Biochemist: The target is an IDEAL domain-containing protein from Thermincola.

Target sequence: MKRTTNLNRKRDFIRWFLGKHQLKSPEAARLLRFILENDHILKKVRFVENIRYYSDAVLISSTDSNTIPYILRLENQYYFDVEEFIHCLTASPPNRLYVWLSFNKDFICSFCPHMQEKSASGSLTRRQIRNLEREITEQILLRESAEQKLLELIDKALDKGSKEEFFRLTHQLKKIQQG

Starting binder: SKLEDIKKAVKKILPENKDVLLQVAEYFLKRIKDKKEKRELVNFFMDLGIDKFDEDVELFEVLKEAMKQ

All structures and binding effects here are model predictions, not experimental findings.

In the first round, the binder changes I to H at position 13 and D to W at position 47. What happens to affinity?

Structural biologist: I13 has no steady contact, while D47 hydrogen-bonds to and rests against target Y78. Predicted affinity falls. No reliable pose emerges, but tryptophan cannot accept that hydrogen bond as aspartate could, which may contribute.

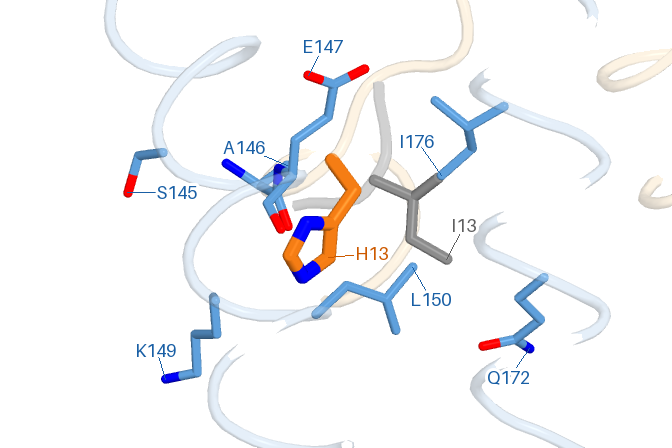
I to H at position 13 near target E147 and L150, on the parent's pose, with old side chains gray, new ones orange and target residues blue. These views use one predicted model apiece and draw its polar contacts as dashes; the description keeps to bonds found in a majority of the models.

Biochemist: Do V to E at position 20, E to R at 55 and L to M at 63 make a better binder?

Structural biologist: V20 has no regular partner, E55 touches target N66, and L63 touches target F80. The prediction is a poorer binder. Its placement is uncertain, so contacts cannot explain why.

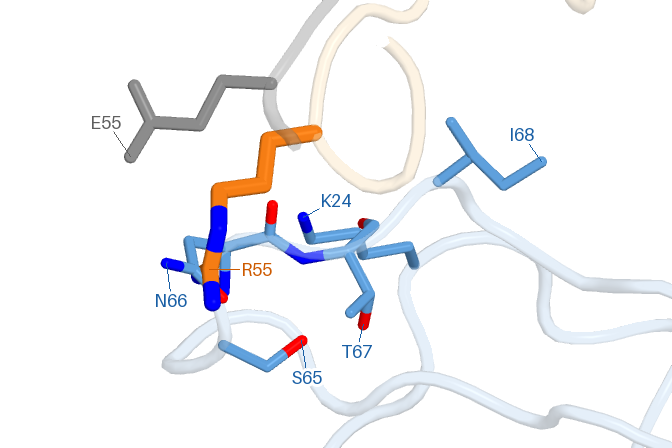
E to R at position 55 near target N66 and I68, on the parent's pose.

Biochemist: Are N to F at position 43, D to L at 47 and F to L at 60 likely to make it stickier?

Structural biologist: N43 hydrogen-bonds to target Q77 and the Y78 backbone, D47 to Y78, and F60 lies against target P69, Y70 and F80. It is likely far less sticky. There is no trustworthy pose; removing two polar partners and an aromatic ring may be too much.

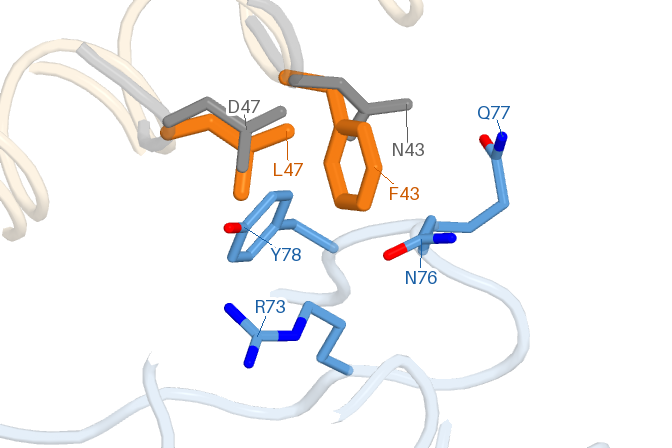
N to F at position 43 and D to L at 47 near target Q77 and Y78, on the parent's pose.

Biochemist: How does affinity respond to L to V at position 3 and F to W at 60?

Structural biologist: L3 has no lasting contact; F60 covers target P69, Y70 and F80. Predicted affinity rises, making this the parent. The pose shifts, and W60 keeps those partners, adds target I68 and hydrogen-bonds to the Y70 backbone. Its larger ring and NH donor probably help, though V3, still without a partner, changes too.

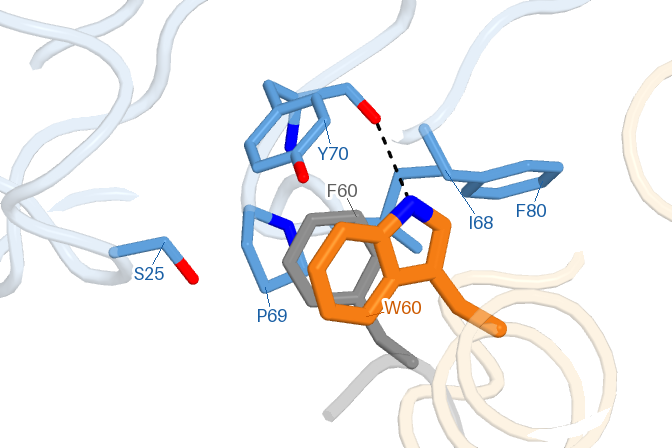
F to W at position 60 with target I68, P69, Y70 and F80.

Biochemist: Is the binder better with K to L at position 8 and I to N at 50?

Structural biologist: K8 has no steady partner. I50 nestles against target I71 and Y78, and its backbone hydrogen-bonds to target R52. The model makes it poorer. In a different pose, N50 keeps the backbone bond and gains one to Y78 but loses the packing, suggesting that hydrophobic contact matters more here.

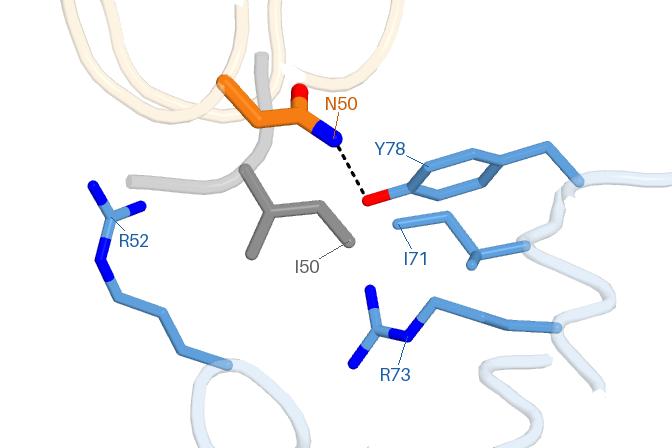
I to N at position 50 with target R52, I71 and Y78.

Biochemist: Is it stickier with K to Q at position 8 and R to A at 39?

Structural biologist: Unlike K8, R39 engages the target, through a salt bridge to E84 and a hydrogen bond to the Y78 backbone. It is expected to be less sticky. The pose differs and neither new residue holds a contact; alanine lacks the reach and charge, a plausible cause.

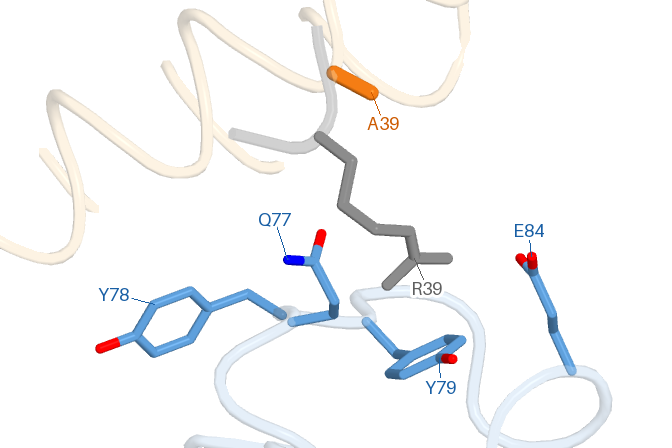
R to A at position 39 with target Y78 and E84.

Biochemist: What follows from F to W at position 28, R to N at 31 and D to F at 47?

Structural biologist: Only D47 has a steady partner, target Y78. Computed affinity drops. The pose is unresolved, though losing that hydrogen bond is again a suspect.

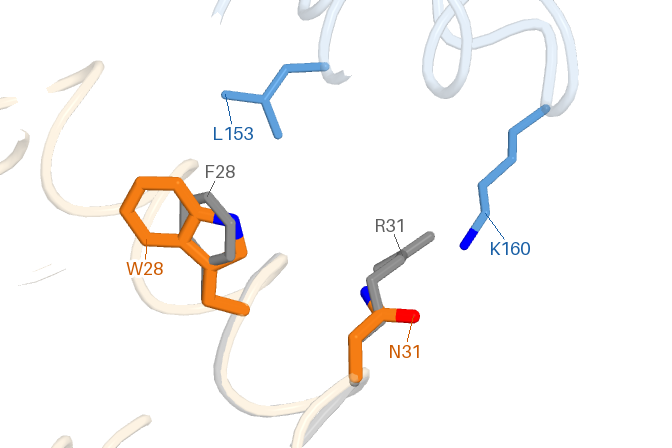
F to W at position 28 and R to N at 31 near target L153 and K160, on the parent's pose.

Biochemist: Do V to N at position 42 and L to V at 63 improve on the parent?

Structural biologist: Both original residues lean on target F80. This is predicted to be a far poorer binder. No dependable pose results, but polar asparagine may be ill suited to that ring, and both new residues favor helices only weakly.

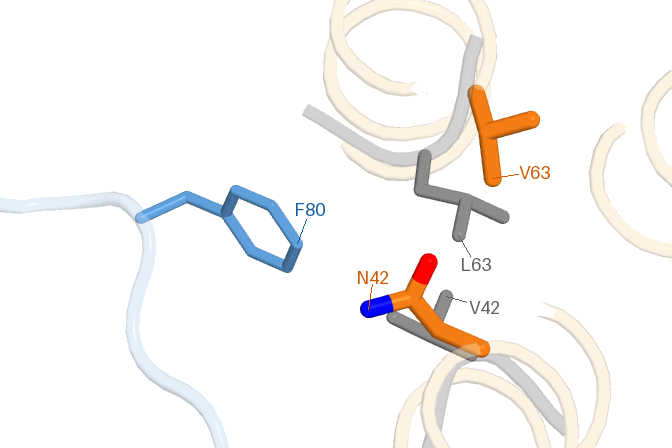
V to N at position 42 and L to V at 63 near target F80, on the parent's pose.

Biochemist: Would D to L at position 47 and I to M at 50 add stickiness?

Structural biologist: Both old side chains meet target Y78, and I50 also meets target I71. It is likely much less sticky, with no clear pose. Every hydrophobic replacement of D47 so far accompanies a loss, though never as a lone mutation.

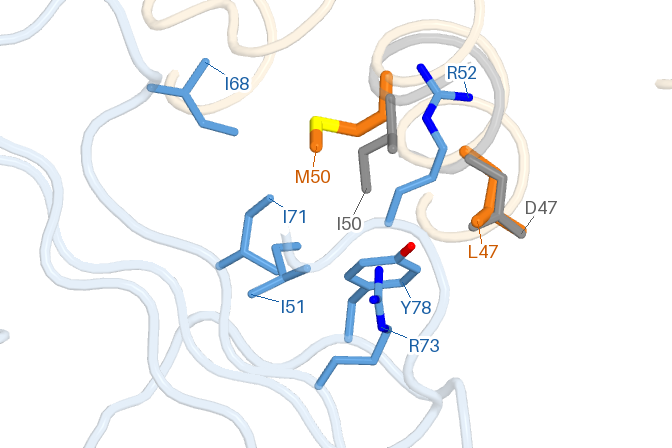
I to M at position 50 and D to L at 47 near target I71 and Y78, on the parent's pose.

Biochemist: What do D to S at position 19, E to Y at 55 and L to A at 63 do to affinity?

Structural biologist: D19 has no regular partner, E55 touches target N66, and L63 target F80. Predicted affinity climbs sharply, and this becomes the parent. In a shifted pose, Y55 packs against target I51, I68, I71 and W100 and hydrogen-bonds to target N50 and the R52 backbone. A63 still meets F80, and binder D54 takes over from D51 in a salt bridge to R52. A ring with a polar tip seems to suit this mixed patch, though no variant separates the three mutations.

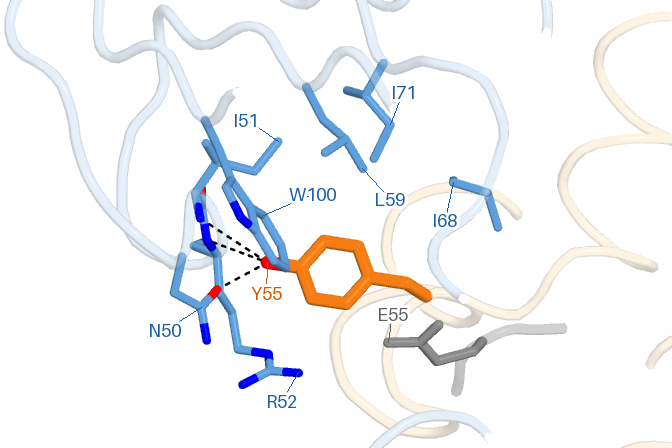
E to Y at position 55 with target N50, I51, R52, I68, I71 and W100.

Biochemist: Is the version with I to E at position 50 and D to Y at 54 better?

Structural biologist: I50 sits against target I71 and Y78; D54 pairs with target R52. It is modelled as poorer. In a different pose, E50 pairs with target R73 and Y54 touches target W100, apparently not repaying the lost packing and salt bridge.

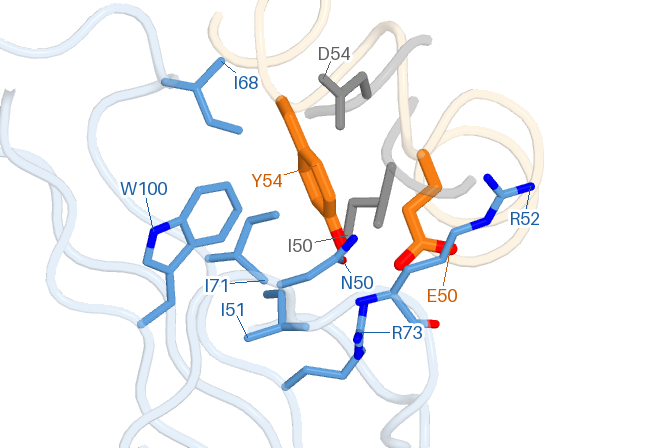
I to E at position 50 and D to Y at 54 with target R52, R73 and W100.

Biochemist: Might Y to F at position 27 and W to F at 60 make it stickier?

Structural biologist: Y27 grazes target E133 and T137; W60 has its packing and its bond to the target Y70 backbone. It is likely less sticky. The pose shifts, F27 meets target D155, and Y55 loses target I51. F60 keeps the packing but cannot donate the hydrogen bond, which may matter.

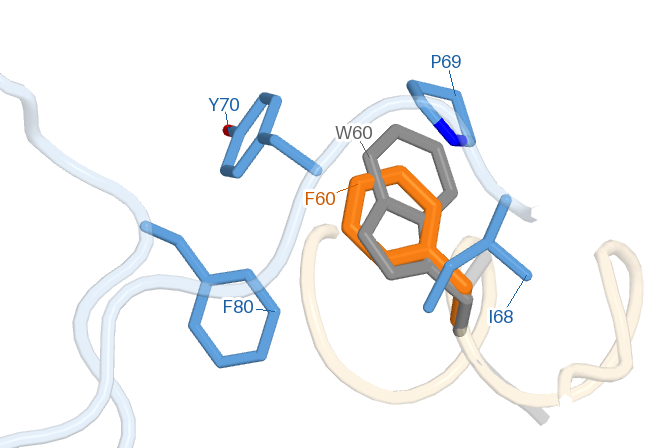
W to F at position 60 with target I68, P69, Y70 and F80.

Biochemist: How does affinity change with L to P at position 14 and K to E at 64?

Structural biologist: L14 has no stable contact; K64 pairs with target E27 and lies along target F80. Predicted affinity falls steeply. No convincing pose appears, but glutamate could repel E27, and proline could distort the binder's loop.

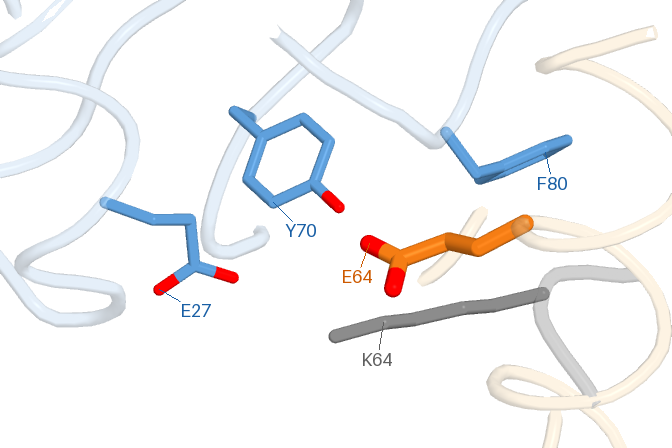
K to E at position 64 near target E27 and F80, on the parent's pose.

Biochemist: Do D to S at position 5 and K to E at 18 give a better binder?

Structural biologist: Neither old residue holds onto the target. The prediction is far poorer. As the pose shifts, S5 brushes target R143 and E18 pairs with target R130, but Y55 loses target I51 and its R52 backbone bond. Disturbing Y55 may outweigh the new salt bridge.

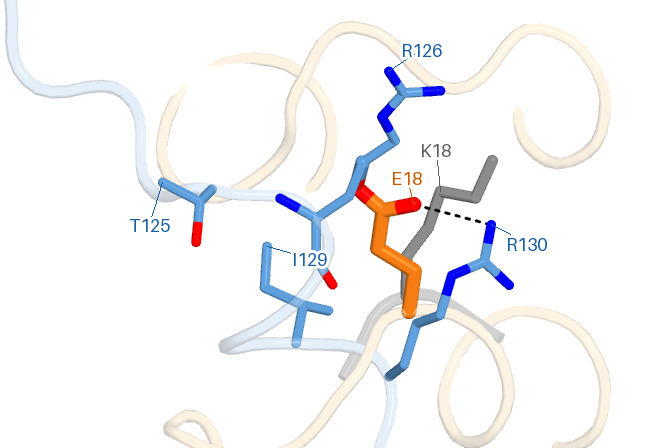
K to E at position 18 with target R126 and R130.

Biochemist: Is it stickier with K to E at position 12 and V to L at 57?

Structural biologist: K12 lacks a steady partner; V57 touches target I68. It is likely stickier, and becomes the parent. The pose shifts, E12 skims target F167 and L57 stays on I68. These contacts leave the gain unexplained, though leucine generally suits helices better than valine.

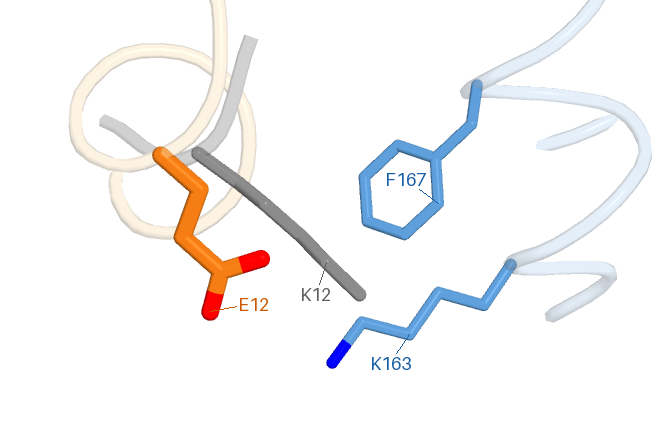
K to E at position 12 with target K163 and F167.

Biochemist: Where does affinity go with K to P at position 18 and G to L at 49?

Structural biologist: Neither makes a lasting contact beforehand. Computed affinity declines. L49 grazes target I68, and the shifted binder gains contacts with target K174 and I71. However, R39 loses target Y79, D54 loses target R52 and Y55 loses target I51, perhaps the costlier side of the exchange.

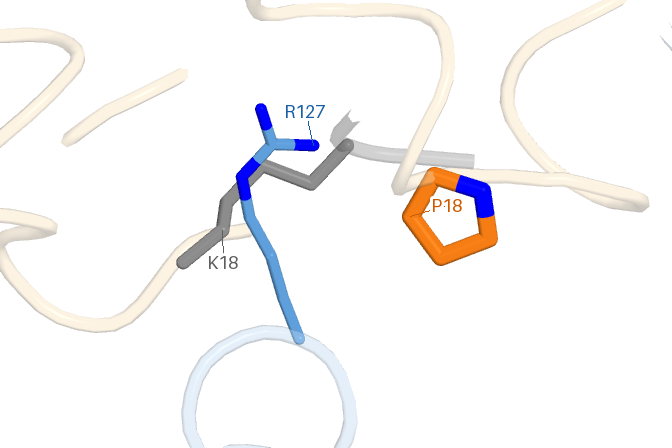
K to P at position 18 near target R127.

Biochemist: Is the binder better with I to D at position 50 and K to I at 64?

Structural biologist: I50 packs against target R52, I71 and Y78; K64 meets target E27 and F80. It is predicted to be much poorer. D50 hydrogen-bonds to Y78 and I64 keeps F80, but the packing at 50 and the E27 salt bridge disappear, and R39 and D47 lose contacts around Y78. New backbone bonds elsewhere apparently cannot compensate.

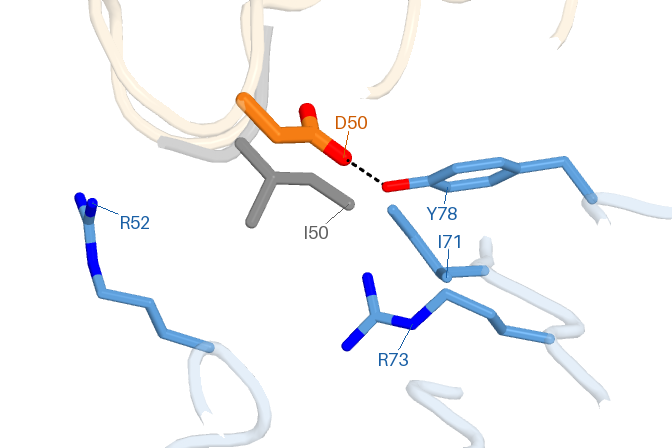
I to D at position 50 with target R52, I71 and Y78.

Biochemist: Will R to E at position 39 and Y to S at 55 make it stickier?

Structural biologist: R39 engages target Y78, Y79 and E84; Y55 covers the patch around target I51 and W100. It is likely far less sticky. In a shifted pose, E39 just brushes target Q77, S55 touches only target I68, and L57 and W60 each lose a contact. Charge reversal near E84 and the missing ring could both contribute.

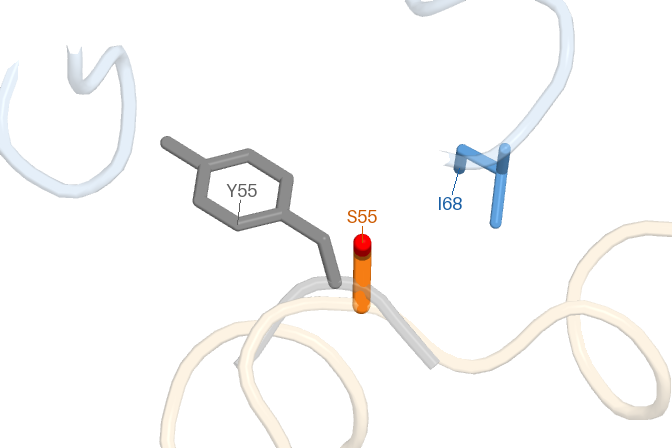
Y to S at position 55 with target I68.

Biochemist: Which design comes out best?

Structural biologist: The one from round fifteen, carrying V3, E12, S19, Y55, L57, W60 and A63. It is predicted to bind far better than the start, with a confidently modelled interface.

Final binder: SKVEDIKKAVKEILPENKSVLLQVAEYFLKRIKDKKEKRELVNFFMDLGIDKFDYDLELWEVAKEAMKQ

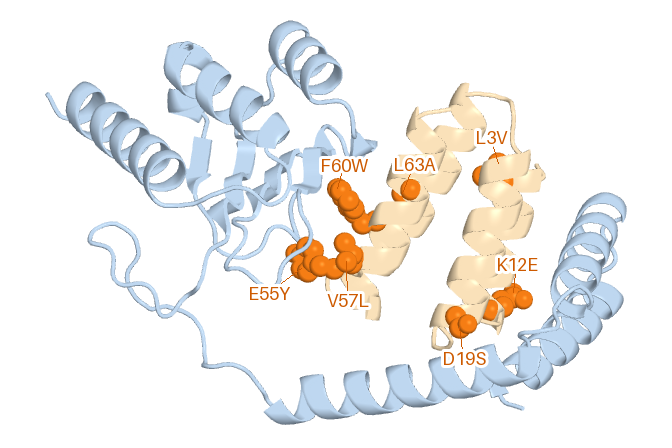
The final complex, with the target pale blue, the binder pale orange and side chains that differ from the start as orange spheres.

Biochemist: What does this target want from a binder?

Structural biologist: The predictions favor aromatic residues that also hydrogen-bond: tyrosine at 55 against target I51, I68, I71 and W100, and tryptophan at 60 across target I68 to Y70. They favor isoleucine at 50, leucine at 57, and nonpolar V42, M46, A63 and M67 around target F80. Polar N43 and D47 hold target Y78, while R39, D54 and K64 complement target E84, R52 and E27. Binder K2, A9, V20 and Y27 add contacts along the target's C-terminal helical region.

Mutations come in groups, so individual effects are inferred. Still, the predictions argue against hydrophobic residues at 47, polar ones at 50, smaller ones at 55 or 60, removing the positive charges at 39 and 64, and gaining outlying contacts at the expense of Y55.